# Antibody recognition of an acidic helical site on a DUF1904 protein

A helical surface that mixes carboxylates with small uncharged side chains poses a chemical dilemma: covering its nonpolar atoms is favorable, but stripping water from the neighboring charges is costly. An antibody Fv faced such a site on a DUF1904 domain-containing protein from Bacillales. All structures, and all judgments of whether a substitution strengthened, weakened or preserved binding, were computed rather than measured.

Target sequence: MPYLRFKGFPDVFLEEITPKVVDEFAGIVQIPQEIVKIELLSYQIITNTPLSVEILMFQRAQEVHDAVAASIHGILSEHGYRNVHIFFVILNRNLYYKEGRPLE

Starting design: VH: EVQLVQSGAEVKKPGESLKISCKGSGYAFTRFYMGWVRQMPGKGLEWMGDINPGSGKTTYSEKFKVQVTISADKSISTAYLQWSSLKASDTAMYYCARGSLNFPGYRAIILIYWGQGTLVTVSS VL: DIVMTQTPLSLSVTPGQPASISCRSSQSLLHSNGNNYLHWYLQKPGQSPQLLIYKASNRFSGVPDRFSGSGSGTDFTLKISRVEAEDVGVYYCSQSLQDPITFGQGTKVEIK

Numbering ran sequentially along each chain, not by an antibody scheme. Binder residues carry the label VH or VL, and all others belong to the target. Each variant was made from, and compared with, the best design so far, called the incumbent.

## VL p.Tyr54His

Histidine replaced VL Tyr54, a framework residue that hydrogen-bonded to target Asp11 and lay against Val12. In the prediction, the substitution seemed to diminish affinity. The variant could not be placed reliably, leaving open whether the smaller, more polar ring reached either partner.

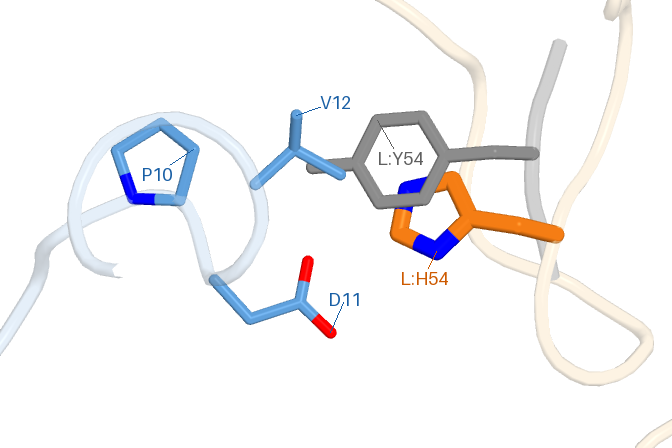
VL p.Tyr54His is shown with the old side chain in gray, the new one in orange, and target Pro10, Asp11 and Val12 in blue. Only one of the repeated predictions is pictured each time, with dashes for its possible hydrogen bonds; only those that persist from model to model count as bonds in the text.

## VH p.Phe32Tyr

This substitution added a hydroxyl to VH Phe32 in CDR-H1, whose ring rested on target Glu15, Glu16 and Pro19. It was a predicted loss for binding. No dependable geometry emerged, although burying a hydroxyl there might have carried a desolvation cost.

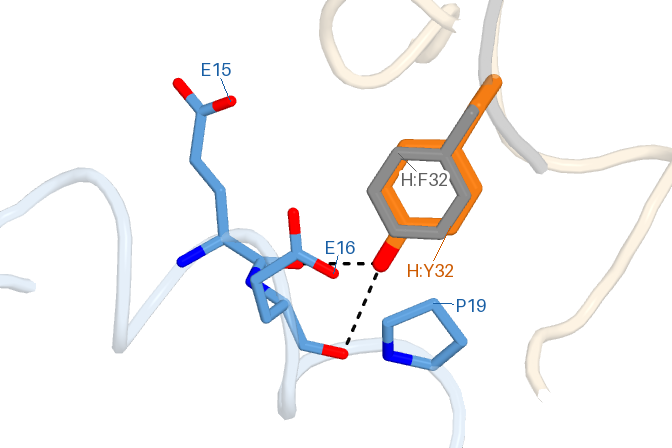
VH p.Phe32Tyr is shown beside target Glu15, Glu16 and Pro19.

## VH p.Arg31Gln

Glutamine replaced VH Arg31, a CDR-H1 residue that leaned on target Pro19. The variant was modelled as a worse binder than the incumbent. Its contacts were uncertain, but the shorter, neutral side chain may have offered less to this acidic site and its proline.

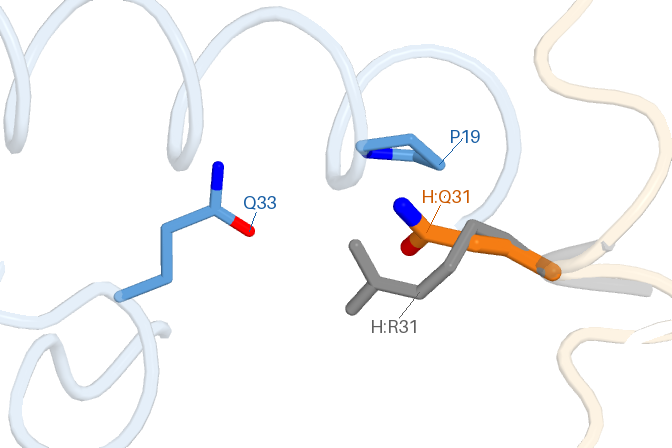
VH p.Arg31Gln is shown with target Pro19 and Gln33.

## VH p.Tyr27Arg

VH Tyr27 in CDR-H1, which only grazed target Glu16, became arginine. The calculation flagged this variant as probably looser than the incumbent. It yielded no trustworthy structure, and the faint original contact did not explain the result.

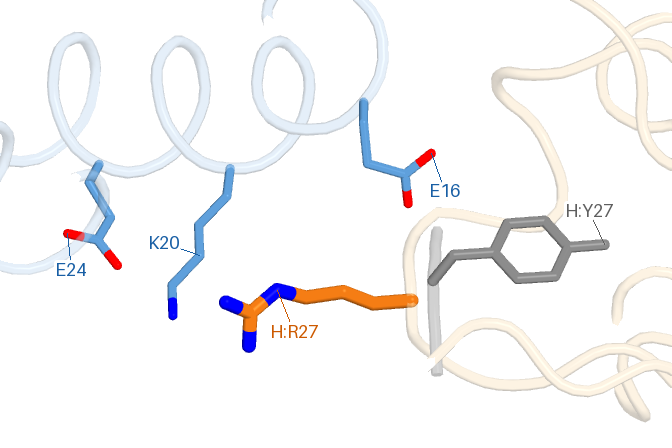
VH p.Tyr27Arg is laid onto the earlier design's pose, with target Glu16, Lys20 and Glu24.

## VL p.Tyr54Leu

Leucine took the place of VL Tyr54, the partner of target Asp11 and Val12. Computed affinity appeared to fall, and the starting design remained the incumbent. The new contacts were unresolved, though losing both ring and hydroxyl was a plausible cause.

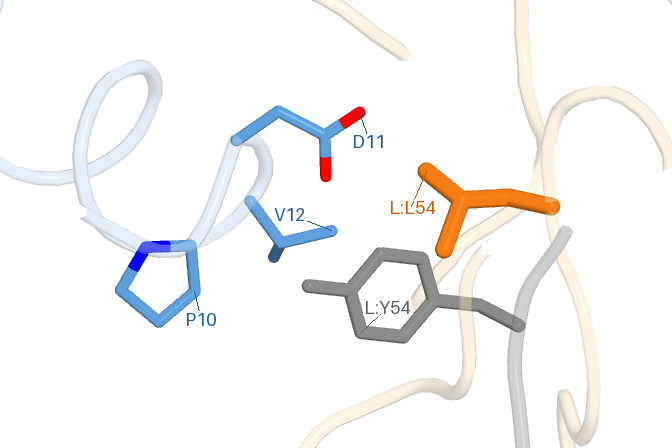
VL p.Tyr54Leu is shown near target Pro10, Asp11 and Val12.

## VH p.Phe103Arg

Arginine replaced VH Phe103, a CDR-H3 residue with no consistent contact with the target. The substitution was a predicted gain for binding and was carried forward. VH Arg103 formed a salt bridge with target Glu15. The long cationic side chain probably helped by giving that carboxylate a charge partner, which a phenyl ring could not provide.

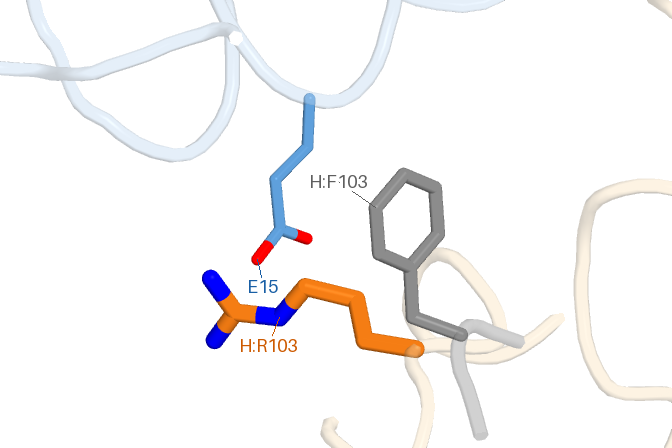
VH p.Phe103Arg is shown with target Glu15.

## VH p.Arg31Trp

VH Arg31, still resting on target Pro19, became tryptophan. This variant was predicted to bind the target better than the incumbent, and succeeded it. The indole kept the Pro19 contact and extended to Thr18 and Val22. Its broad, rigid face probably covered more nonpolar surface across adjacent helical turns than the flexible arginine had.

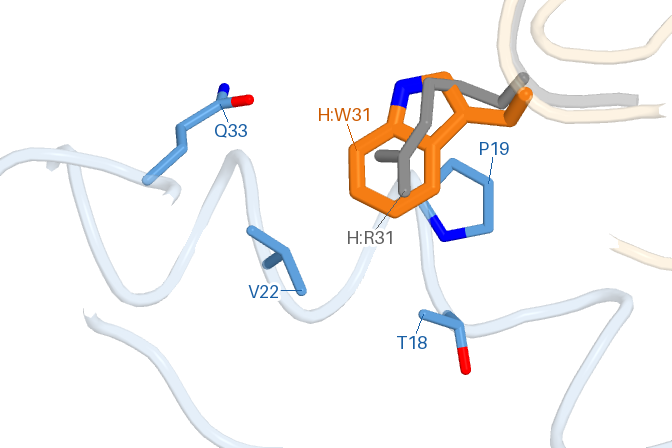
VH p.Arg31Trp is shown with target Thr18, Pro19, Val22 and Gln33.

## VH p.Trp31Phe and VH p.Leu101Arg

Phenylalanine replaced VH Trp31, which covered target Thr18, Pro19 and Val22. Arginine also replaced VH Leu101 in CDR-H3, which touched Glu15 and Thr18 and made a backbone hydrogen bond to Glu15. The prediction flagged the pair as probably far looser than the incumbent. No reliable arrangement was obtained. Either substitution could have eroded nonpolar packing, and this variant alone could not apportion the loss.

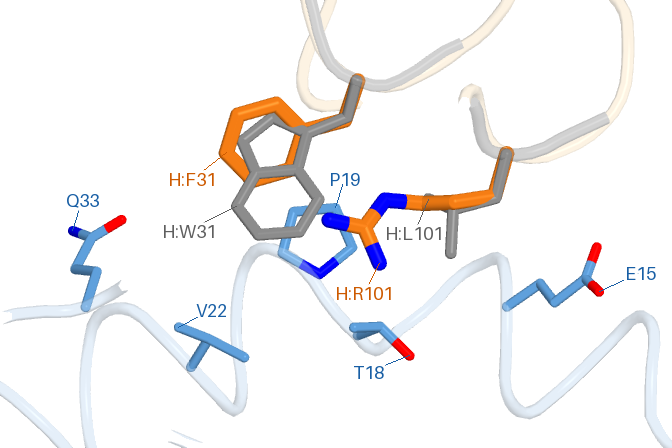
VH p.Trp31Phe and VH p.Leu101Arg are shown with target Glu15, Thr18, Pro19, Val22 and Gln33.

## VL p.Tyr54Leu alongside VH Trp31 and VH Arg103

Leucine again replaced VL Tyr54, which in the updated incumbent still hydrogen-bonded to target Asp11 and touched Val12. The substitution seemed to reduce modelled affinity. Leucine retained the Val12 contact but lost the hydrogen bond, suggesting that an aliphatic contact alone did not match what the phenolic ring supplied.

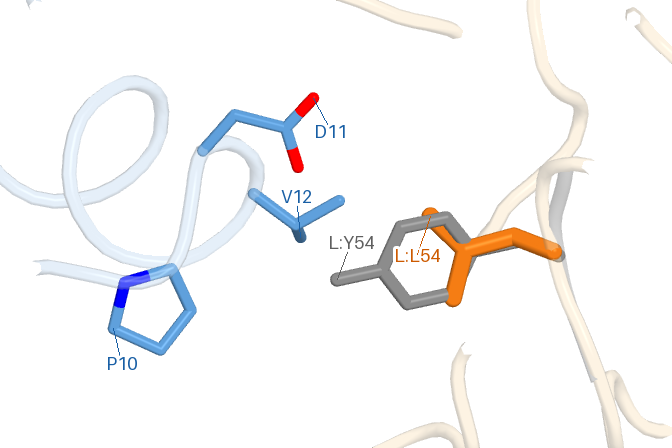
VL p.Tyr54Leu is shown with target Pro10, Asp11 and Val12.

## VH p.Trp31Lys

Lysine replaced VH Trp31 over target Thr18, Pro19 and Val22. This was a computed loss for binding. Only the Pro19 contact survived, so the narrow chain probably covered too little of the patch, and its charge found no salt bridge in compensation.

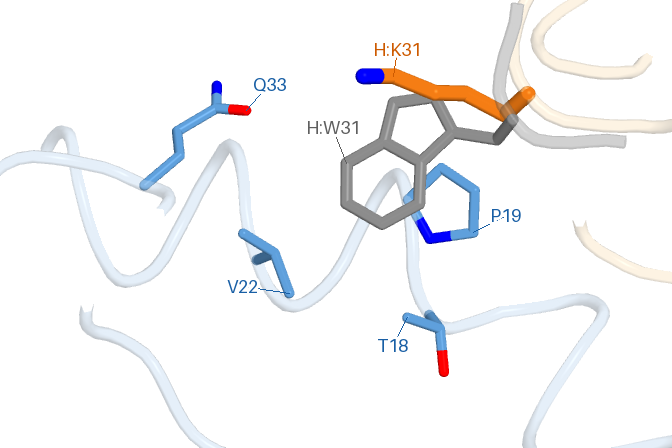
VH p.Trp31Lys is shown beside target Thr18, Pro19, Val22 and Gln33.

## VH p.Ser100Asn and VH p.Ile112Leu

In CDR-H3, VH Ser100 became asparagine and VH Ile112 became leucine. The old residues had merely brushed target Glu15 and Val12, respectively. The variant was modelled as a better binder than the incumbent, and both substitutions were kept.

VH Asn100 remained marginal at Glu15, whereas VH Leu112 settled against Val12. Elsewhere, VL Tyr54 lost its hydrogen bond to Asp11, which suggested that this bond was not indispensable. Leucine's different branching may have improved the fit to the valine, but neither substitution was tested alone, so the credit belonged to the pair.

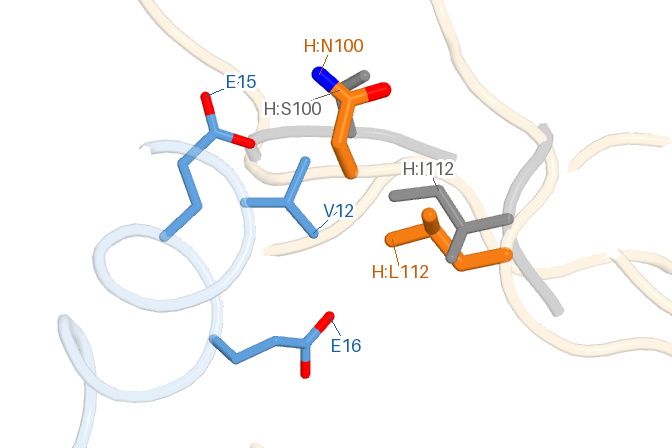
VH p.Ser100Asn and VH p.Ile112Leu are shown with target Val12, Glu15 and Glu16.

## VH p.Leu101Arg

Arginine replaced VH Leu101, which now lay against target Glu15, Thr18 and Pro19. The variant was flagged computationally as probably much looser than the incumbent. Arginine touched Glu15 and made a backbone hydrogen bond to it, but formed no salt bridge and gave up Thr18 and Pro19. The likely cost was lost nonpolar packing, which a positive charge near a glutamate did not repay.

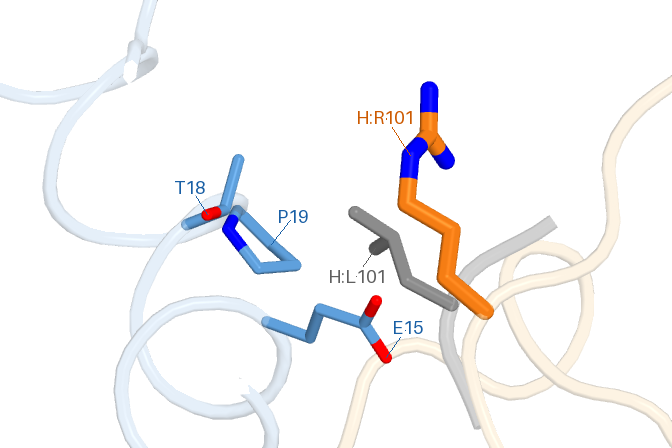
VH p.Leu101Arg is shown with target Glu15, Thr18 and Pro19.

## VH p.Phe32Arg and VH p.Arg103Lys

Arginine replaced VH Phe32, which sat on target Glu15, Glu16 and Pro19, while lysine replaced VH Arg103, the salt-bridge partner of Glu15. Together they seemed to diminish predicted affinity greatly. The complex could not be modelled with confidence. Lost aromatic packing, an altered salt bridge or both could have been responsible.

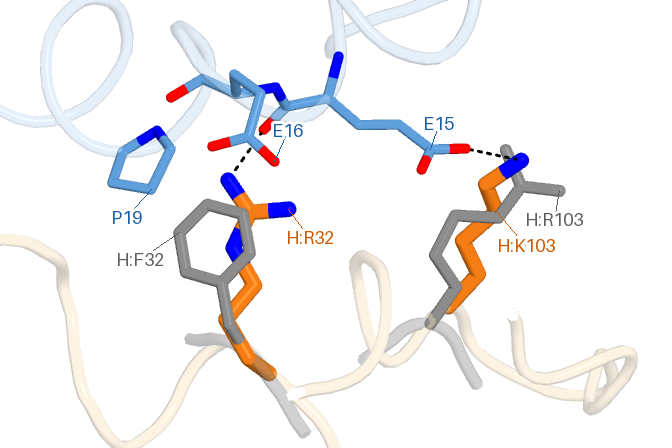
VH p.Phe32Arg and VH p.Arg103Lys are shown with target Glu15, Glu16 and Pro19.

## VH p.Trp31Tyr

Tyrosine replaced VH Trp31, whose indole spanned target Thr18, Pro19 and Val22. The substitution was a large predicted loss for binding. Tyrosine reached only Pro19, suggesting that aromatic character was insufficient without the size and shape of the fused rings.

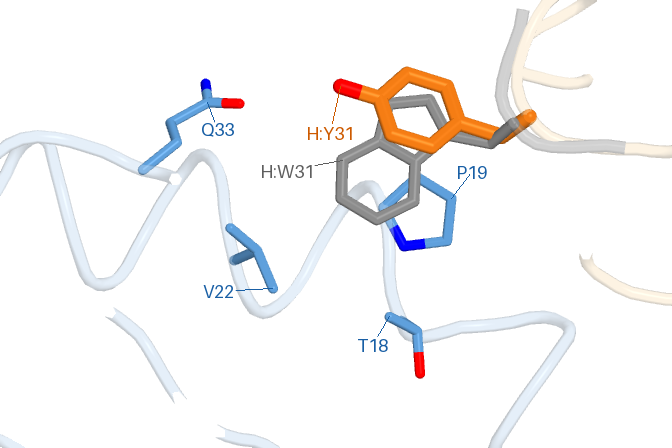
VH p.Trp31Tyr is shown near target Thr18, Pro19, Val22 and Gln33.

## VH p.Trp31Phe

Phenylalanine, this time alone, replaced VH Trp31 against target Thr18, Pro19 and Val22. The variant was computed to be a far worse binder than the incumbent. Like tyrosine, phenylalanine kept only Pro19, pointing to reduced coverage as their shared defect. The contacts did not explain why lysine, in an earlier incumbent, had suffered less.

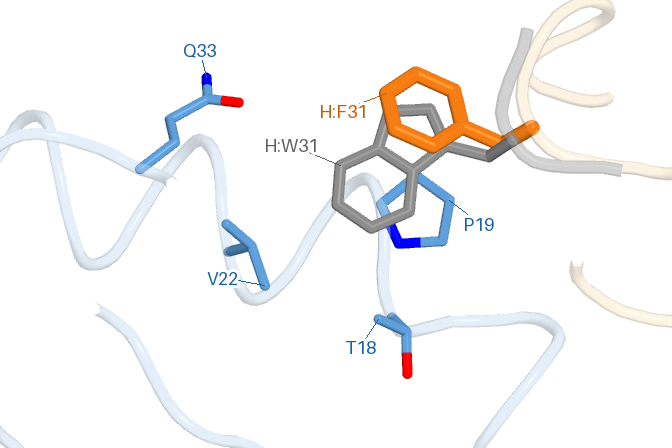
VH p.Trp31Phe is shown with target Thr18, Pro19, Val22 and Gln33.

## The resulting design

The best design of the series combined VH p.Arg31Trp, VH p.Ser100Asn, VH p.Phe103Arg and VH p.Ile112Leu with an unchanged VL. It was predicted to bind far better than the start, and its interface was modelled with confidence.

Final design: VH: EVQLVQSGAEVKKPGESLKISCKGSGYAFTWFYMGWVRQMPGKGLEWMGDINPGSGKTTYSEKFKVQVTISADKSISTAYLQWSSLKASDTAMYYCARGNLNRPGYRAIILLYWGQGTLVTVSS VL: DIVMTQTPLSLSVTPGQPASISCRSSQSLLHSNGNNYLHWYLQKPGQSPQLLIYKASNRFSGVPDRFSGSGSGTDFTLKISRVEAEDVGVYYCSQSLQDPITFGQGTKVEIK

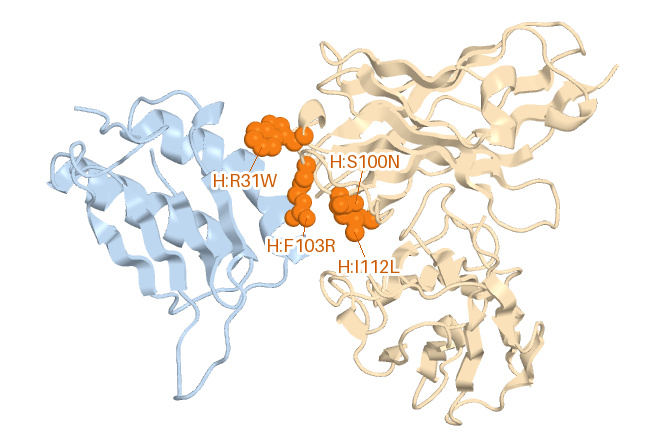
The whole final complex is shown with the target in pale blue, the binder in pale orange, and side chains that differ from the start as orange spheres.

## What this target asked of a binder

The predictions favored broad nonpolar cover around target Pro19. Tryptophan at VH 31 spanned Thr18, Pro19 and Val22, supported by leucine at VH 101, phenylalanine at VH 32 and alanine at VH 28. Target Val12 was covered by VL Tyr54 and VH Leu112, the latter favored together with VH Asn100.

Around this packing, the preferred model paired acids with cations: VH Arg103 with target Glu15, VH Arg98 with Glu16, and VL Lys55 with Asp11. VH Arg98 and VL Lys55, like VH Ala28, were never varied, so their roles rested on modelled contacts alone.

The predictions disfavored smaller replacements for tryptophan at VH 31, tyrosine at VH 32, histidine or leucine at VL 54, and arginine at VH 27 or VH 101. They also disfavored combining VH Arg32 with VH Lys103. Despite the acidity of the site, added positive charge was favored only where it formed a salt bridge without displacing existing packing.